Tuning a minibinder against ribosomal protein bL25

The target is a large ribosomal subunit protein bL25 (an L25 domain-containing protein) from Actinomycetota.

Target sequence: MEERTLAAAKGRSTGSRESRRLVRAGRVPAIVYGGGEESVLLTVDSQEFERFMRTTPPGERVVSLRFDDGTAMTVTTHQVDRHPFRDYVRHVDFLRTSVS

Starting binder sequence: NHMSSAELRRGLRRLMLSGIGFTDIKYVAHEVRRVLGDEKKLDKAIKRARRNLDLSDDKFDELAKLVVRNVGKNPEFFKLASEVWNELDAQ

Structure prediction before any mutation:
Amino acid sequence: MEERTLAAAKGRSTGSRESRRLVRAGRVPAIVYGGGEESVLLTVDSQEFERFMRTTPPGERVVSLRFDDGTAMTVTTHQVDRHPFRDYVRHVDFLRTSVS
Amino acid sequence: NHMSSAELRRGLRRLMLSGIGFTDIKYVAHEVRRVLGDEKKLDKAIKRARRNLDLSDDKFDELAKLVVRNVGKNPEFFKLASEVWNELDAQ
Repeated sequence: MEERTLAAAKGRSTGSRESRRLVRAGRVPAIVYGGGEESVLLTVDSQEFERFMRTTPPGERVVSLRFDDGTAMTVTTHQVDRHPFRDYVRHVDFLRTSVS
Repeated sequence: NHMSSAELRRGLRRLMLSGIGFTDIKYVAHEVRRVLGDEKKLDKAIKRARRNLDLSDDKFDELAKLVVRNVGKNPEFFKLASEVWNELDAQ
């Protein structure tokens, strides 16, 4: 597995109602942080993210986030927040893989 | 000067019940943590976060105040936020 890719959309978080709307629309609200750079608010497709998690061994969860403007960002899945008793991901933290 | 865990939990619950989302809290908290100890960078980070979040000025001010007061001083901040979120979302 040389490269894994997730389509991502940059965006703003607009509160708990918007987060629930995103989840109902099949999107997972997410954030990228780390590397000393400003954090990025984004969403990813829920089914695509779940498939990525199911098919990727622990320790190999590096992924390229591909945005609509053609740019990409290489990150690791740092934290996954699941609903306490429903089987879905509510929020994902991604950590930048570049340091210096 | 620092808040107890019980006080912080109540503050986080109040914010979330007012409609502030978990991502809003994480975003502000990570931005503040990134620039801890540099007041000029802190002012810039808060100004940027205000522009990037779709919150009223009153809600944003309440969120930022809670985060700035706690993120560098309460190591349980993110844990408590997750616990409060789980309690509210379990409905």

All structures and binding outcomes here are predicted by computer, not observed in an experiment.

The first variant, Y27I in binder helix 2, scores far below the starting design, which remains the incumbent. The tyrosine rests against target I31, S39 and L41, whereas the isoleucine variant cannot be placed reliably. A broad ring may cover this largely hydrophobic patch better than a short, branched side chain can alone.

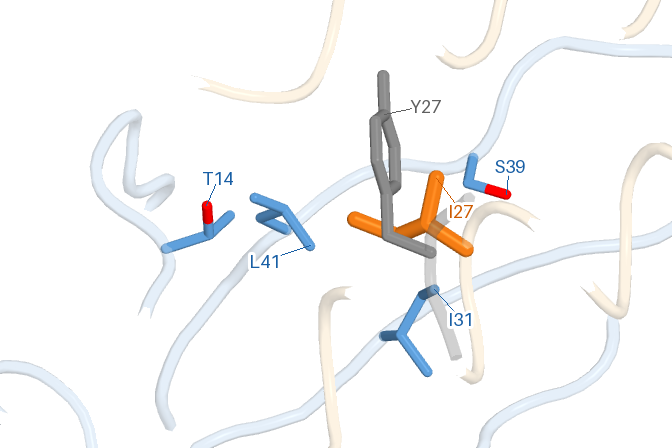
Y27I, with the old side chain gray, the new one orange, and target T14, I31, S39 and L41 blue. Dashes in these pictures mark polar contacts in a single prediction; the text counts only contacts that most of the models share.

R34K, further along helix 2, is predicted to be strongly deleterious. The arginine lies along the target loop G36, E37 and E38; with lysine, no convincing complex emerges. Since both are positive, arginine's reach or flat guanidinium group probably matters beyond its charge.

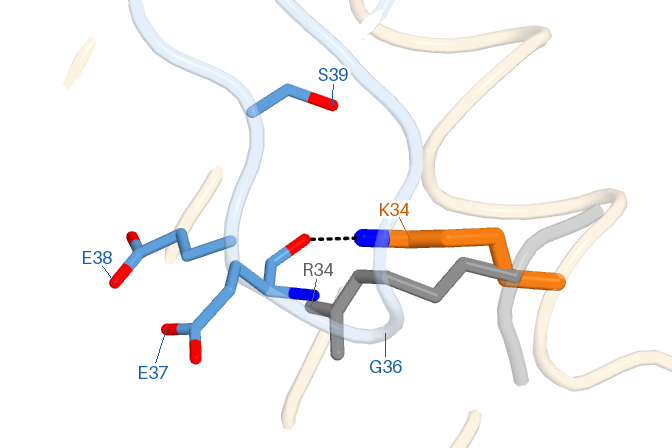
R34K beside target G36, E37, E38 and S39.

At the same position, R34L scores below the incumbent. Leucine, shorter and nonpolar, makes no lasting contact with the acidic loop. Binder N86 and D89 gain contacts with target P84 and H83, but these apparently do not compensate.

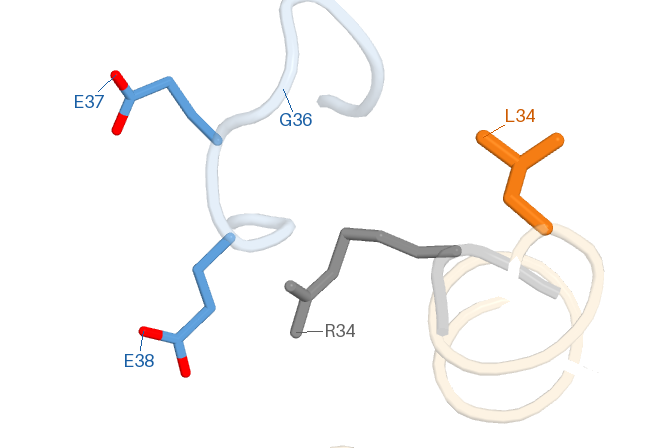
R34L with target G36, E37 and E38.

W85E, in helix 5, scores above the starting design and becomes the incumbent. Tryptophan touches target D81, R90 and H91, while glutamate keeps only R90, whose charge it complements. Binder F22, K26 and D89 gain packing against target D81, H91 and H83, respectively, so removing the bulky ring may also let nearby side chains settle.

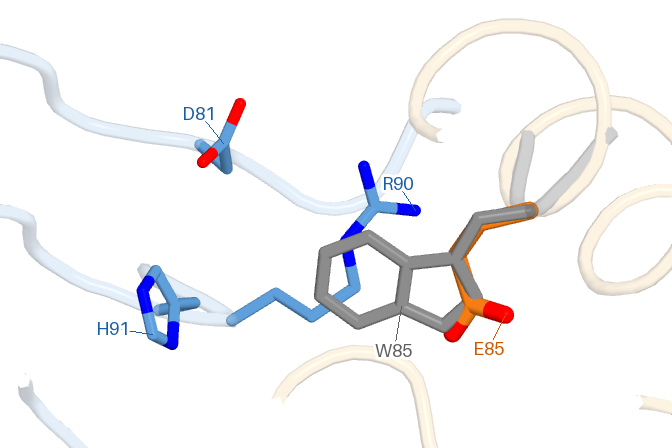
W85E among target D81, R90 and H91.

Together, T23N, D24N and R48N are predicted to be deleterious. Binder position 23 loses its contact with target I31 and its hydrogen bond to H91, while position 24 shifts a hydrogen bond from the backbone of target G15 to that of T14. In helix 3, position 48 trades a salt bridge with target E38 for a hydrogen bond. Any of these could contribute.

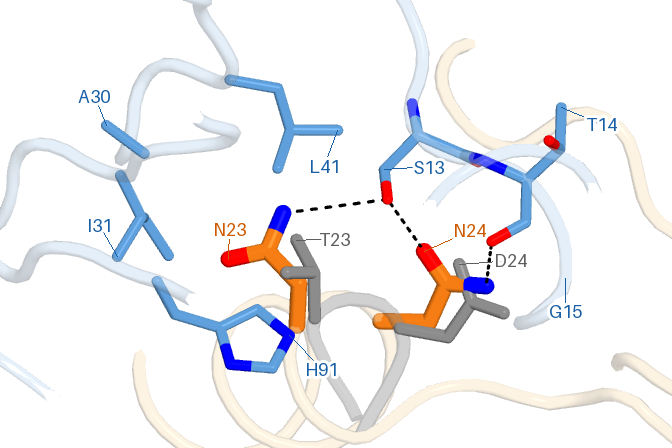
T23N and D24N near target S13, T14, G15, I31 and H91.

The variant carrying Y27F, R51K and D89E scores level with the incumbent and is not kept. Phenylalanine covers target I31, S39, V40 and L41, suggesting that the tyrosine hydroxyl is dispensable. Binder K51 makes a backbone hydrogen bond to target R12, and E89 stays against target H83 and P84 but gives up the salt bridge to R90.

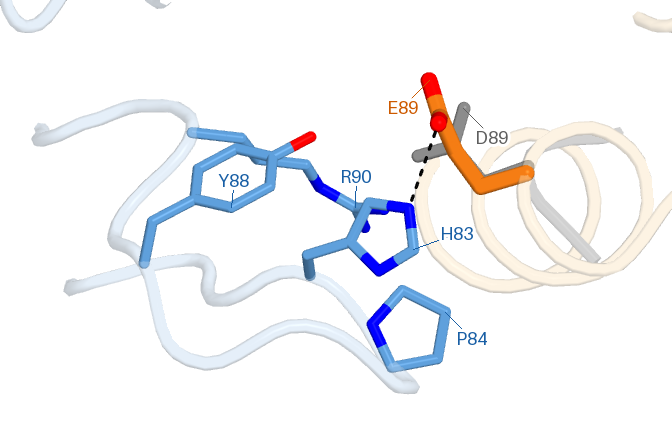
D89E with target H83, P84, Y88 and R90.

Combining F22V, K26E, Y27T and R48H gives a variant that scores far below the incumbent. Its placement is uncertain, so the explanation rests on what is removed: two aromatic rings at the interface, and salt bridges from binder K26 to target D81 and D93 and from binder R48 to target E38. A glutamate facing those aspartates would probably be repelled.

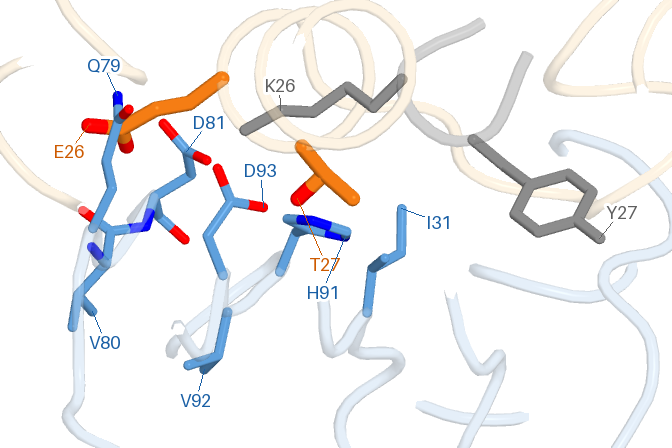
K26E and Y27T laid onto the incumbent's pose, near target I31, D81, H91 and D93.

G19N with R34D and L53Q is predicted to be highly deleterious, and no dependable binding mode is found. In the incumbent, the G19 backbone hydrogen-bonds to that of target S16, and loop residue L53 grazes target R12, S13 and L41. Aspartate at binder position 34, facing target E37 and E38, is a plausible but unproven cause.

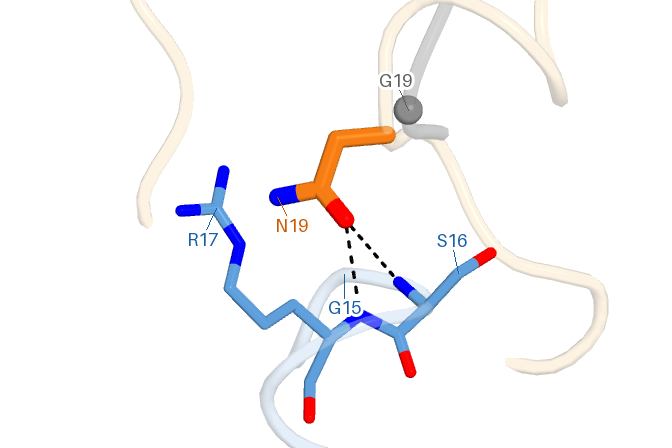
G19N next to target G15, S16 and R17.

T23I, Y27V, E31D and R51K are predicted to be neutral as a set, so the incumbent stays. Binder I23 spreads over target R12, P29, A30, I31 and H91, and V27 touches target I31 and L41. Binder D31 preserves the hydrogen bonding to target S39, while K51 has no stable partner. The ring at 27 is thus replaceable in some settings, perhaps when a larger hydrophobic neighbor shares the packing.

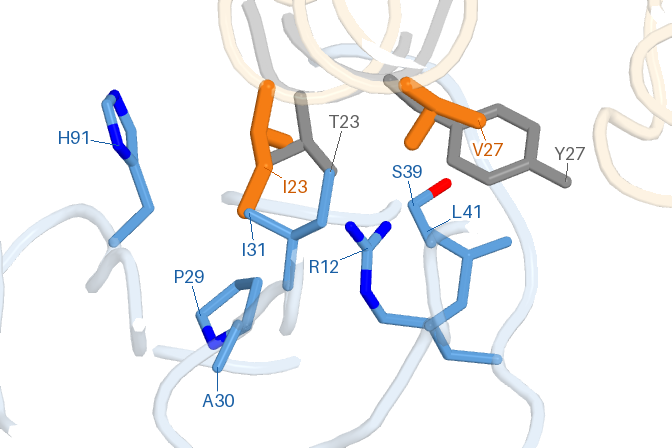
T23I and Y27V against target R12, P29, I31, L41 and H91.

With N52E, L53K, E83S and E85R, the binder scores far below the incumbent. Its E52 and K53 form hydrogen bonds with target R12 and S13, and S83 stays off the interface. Binder R85 pairs with target D81 but sits close to the positive R90, and binder K26 loses its own bridge to D81. Repulsion and competition may outweigh the new bonds.

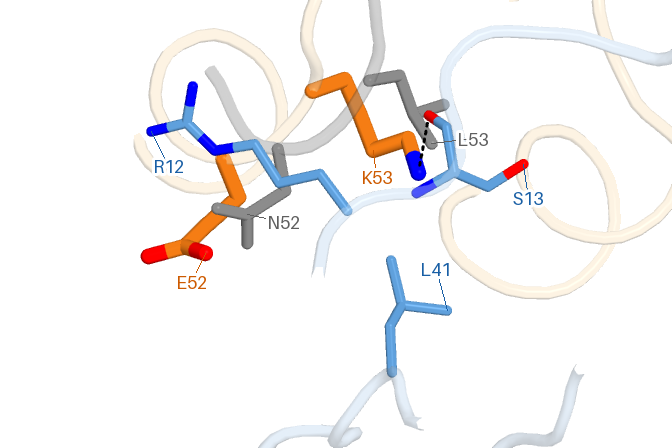
L53K and N52E beside target R12, S13 and L41.

On its own, R51M in helix 3 is predicted to be strongly deleterious. Arginine only brushes target R12, and methionine makes a backbone hydrogen bond to it, while binder D89 slips off target P84. These small changes do not explain so large a drop.

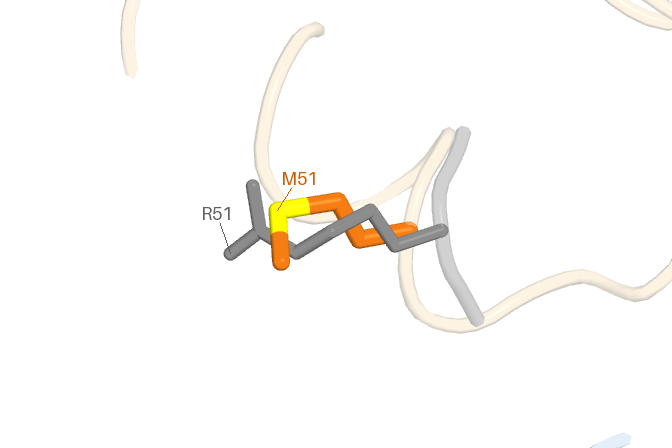
R51M, with no target residue near enough to draw.

M16F, in helix 1, scores below the incumbent. Methionine has no persistent target contact, and phenylalanine just reaches target S16. The cost may be indirect: although binder E85 gains a salt bridge to target R90, it also nears the acidic D81, which loses its bridge to binder K26.

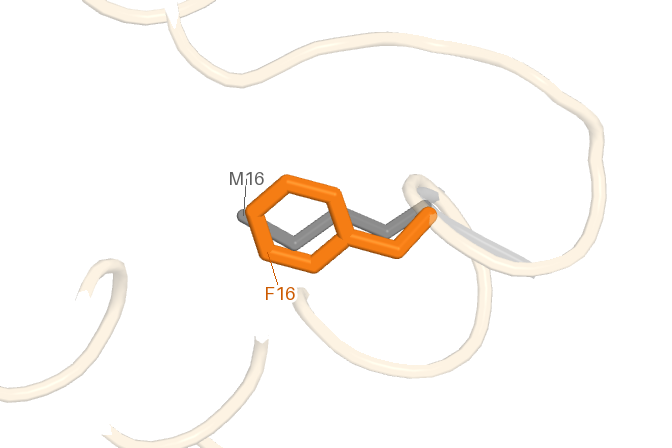
M16F, shown without any nearby target residue.

The combination of E31Y, R34T, R48T and E85L scores far below the incumbent. Binder Y31 leans on target E38 instead of hydrogen-bonding to S39. Binder T34 loses the acidic loop and T48 the salt bridge to target E38, while L85 still touches target R90. Stripping several polar contacts from one target loop is the likeliest cost.

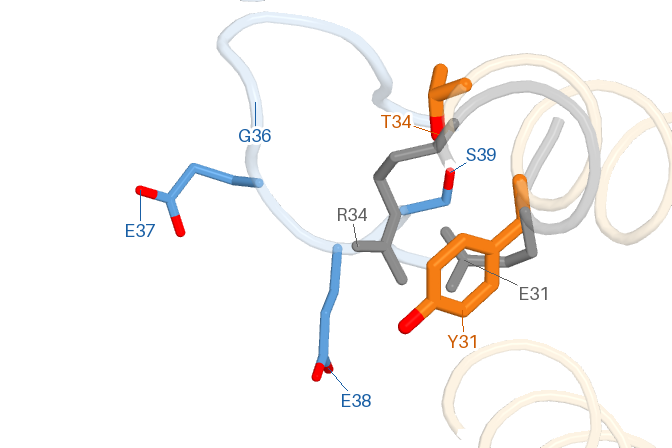
E31Y and R34T along target G36, E37, E38 and S39.

For D24E, K26Q and R34W together, the predicted effect is severely deleterious, leaving no trustworthy model of the complex. Glutamine cannot reproduce lysine's salt bridges to target D81 and D93, and tryptophan removes the positive charge beside target E37 and E38. Lengthening binder D24 may also disturb its hydrogen bonds to target S13 and G15.

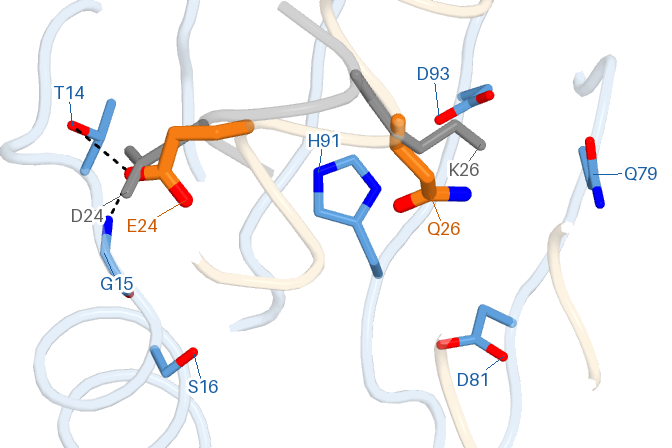
K26Q and D24E near target G15, Q79, D81 and D93.

F22Y, A81L, S82D and N86D are jointly predicted to be beneficial, and all pass into the new incumbent. Binder D82 hydrogen-bonds to target Q79, as K26 now does in place of its bridge to D81. Binder D86 turns a hydrogen bond with target R90 into a salt bridge, and E85 forms one too, although both acids lie near target D81. Binder Y22 keeps target H91, and L81 makes no stable contact. Better pairing around R90 and Q79 may explain the gain, but no substitution is isolated.

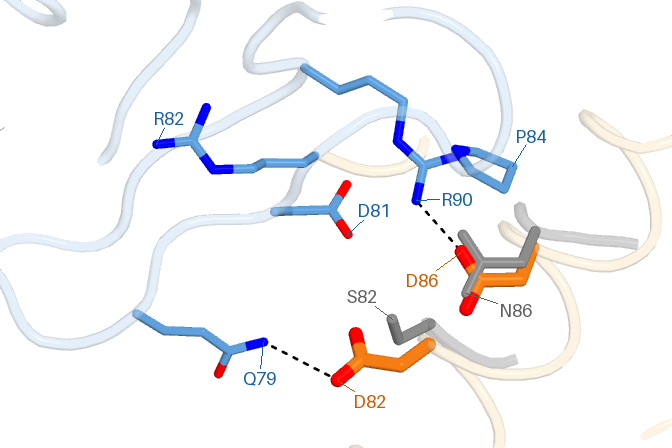
N86D and S82D with target Q79, D81 and R90.

A variant with D54V, D82N and A90R scores far below this incumbent. Binder position 54 moves from target T14 to R12, and position 90 still rests on target F85. Binder N82 and K26 both lack the earlier hydrogen bonds to target Q79, which may account for part of the loss.

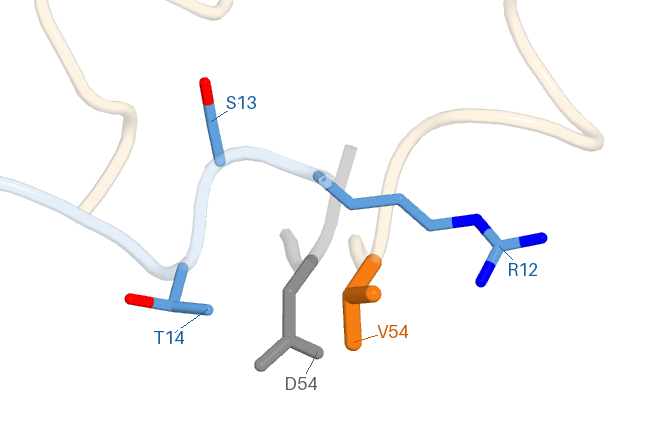
D54V beside target R12, S13 and T14.

I20L, R48L, R51D and N52L are predicted to be very deleterious as a group, and the binder's position becomes uncertain. Its I20 and N52 make only glancing contacts in the incumbent. Leucine at 48, however, can neither pair with target E38 nor hydrogen-bond to the S39 backbone, and R51D reverses a charge at an already sensitive position.

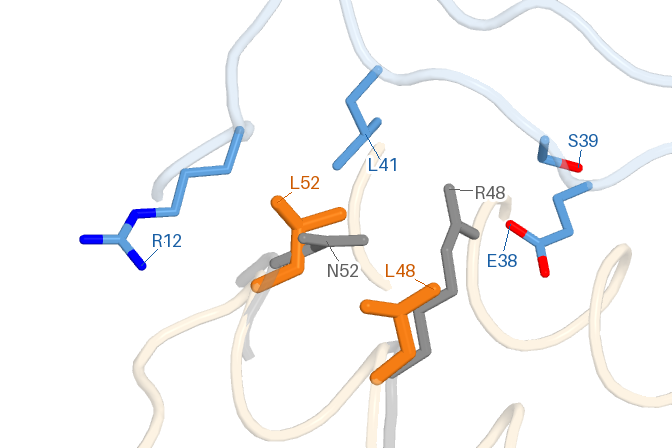
N52L and R48L near target R12, E38, S39 and L41.

V68I, in helix 4, scores about even with the incumbent and is not retained. Neither side chain engages the target, so an extra methyl group presumably changes little.

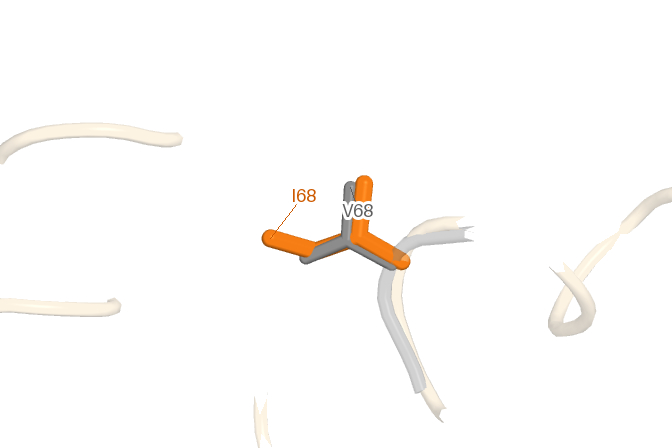
V68I, with no target residue within drawing range.

M16F, I46L and L80D together score above the incumbent and are carried forward. Binder F16 skims target S16, positions 46 and 80 have no regular target contact before or after, and binder D54 loses its packing on target T14. The contacts do not explain the gain. M16F alone is deleterious in an earlier background, so its effect may depend on context or be outweighed here.

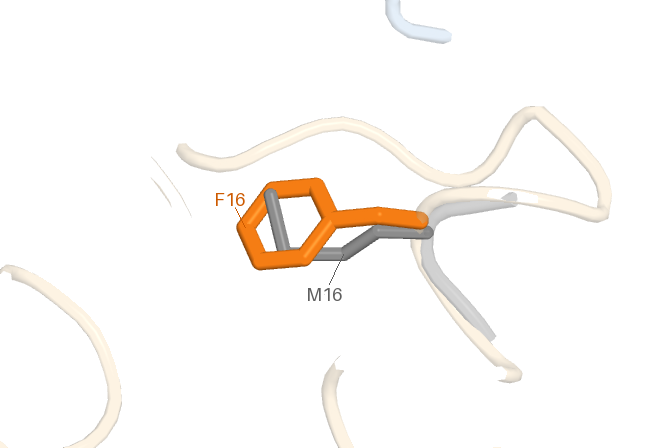
M16F in this variant, with no target residue close enough to show.

This last variant is the best overall and scores far above the start, with a confidently predicted interface. It carries M16F, F22Y, I46L, L80D, A81L, S82D, W85E and N86D.

Final binder sequence: NHMSSAELRRGLRRLFLSGIGYTDIKYVAHEVRRVLGDEKKLDKALKRARRNLDLSDDKFDELAKLVVRNVGKNPEFFKDLDEVEDELDAQ

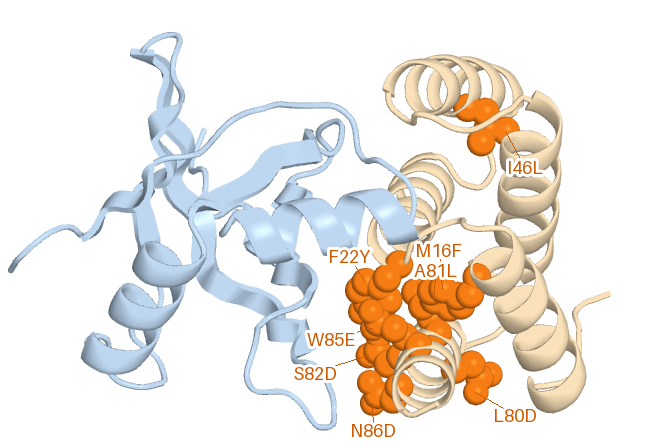
The final complex, with the target pale blue, the binder pale orange and substituted side chains as orange spheres.

The predictions favor an interface centered on binder helix 2. Target I31 and L41 call for hydrophobic cover, from an aromatic ring at 27 or possibly from valine helped by isoleucine at 23. Binder Y22 and T23 meet target H91, and H30 rests on target Y33. Acids at 24 and 31 supply hydrogen bonds to target S13 and S39, while binder G19 pairs with the backbone of target S16.

Around this center, the predictions favor complementary charge: lysine at 26 for target D93, arginines at 34 and 48 for the target's E37 and E38 loop, and acids at 82, 85, 86 and 89 facing target Q79 and R90. They argue against replacing binder R34, even with lysine, shrinking Y27 on its own, putting methionine at 51, or setting a bulky or positive side chain at 85.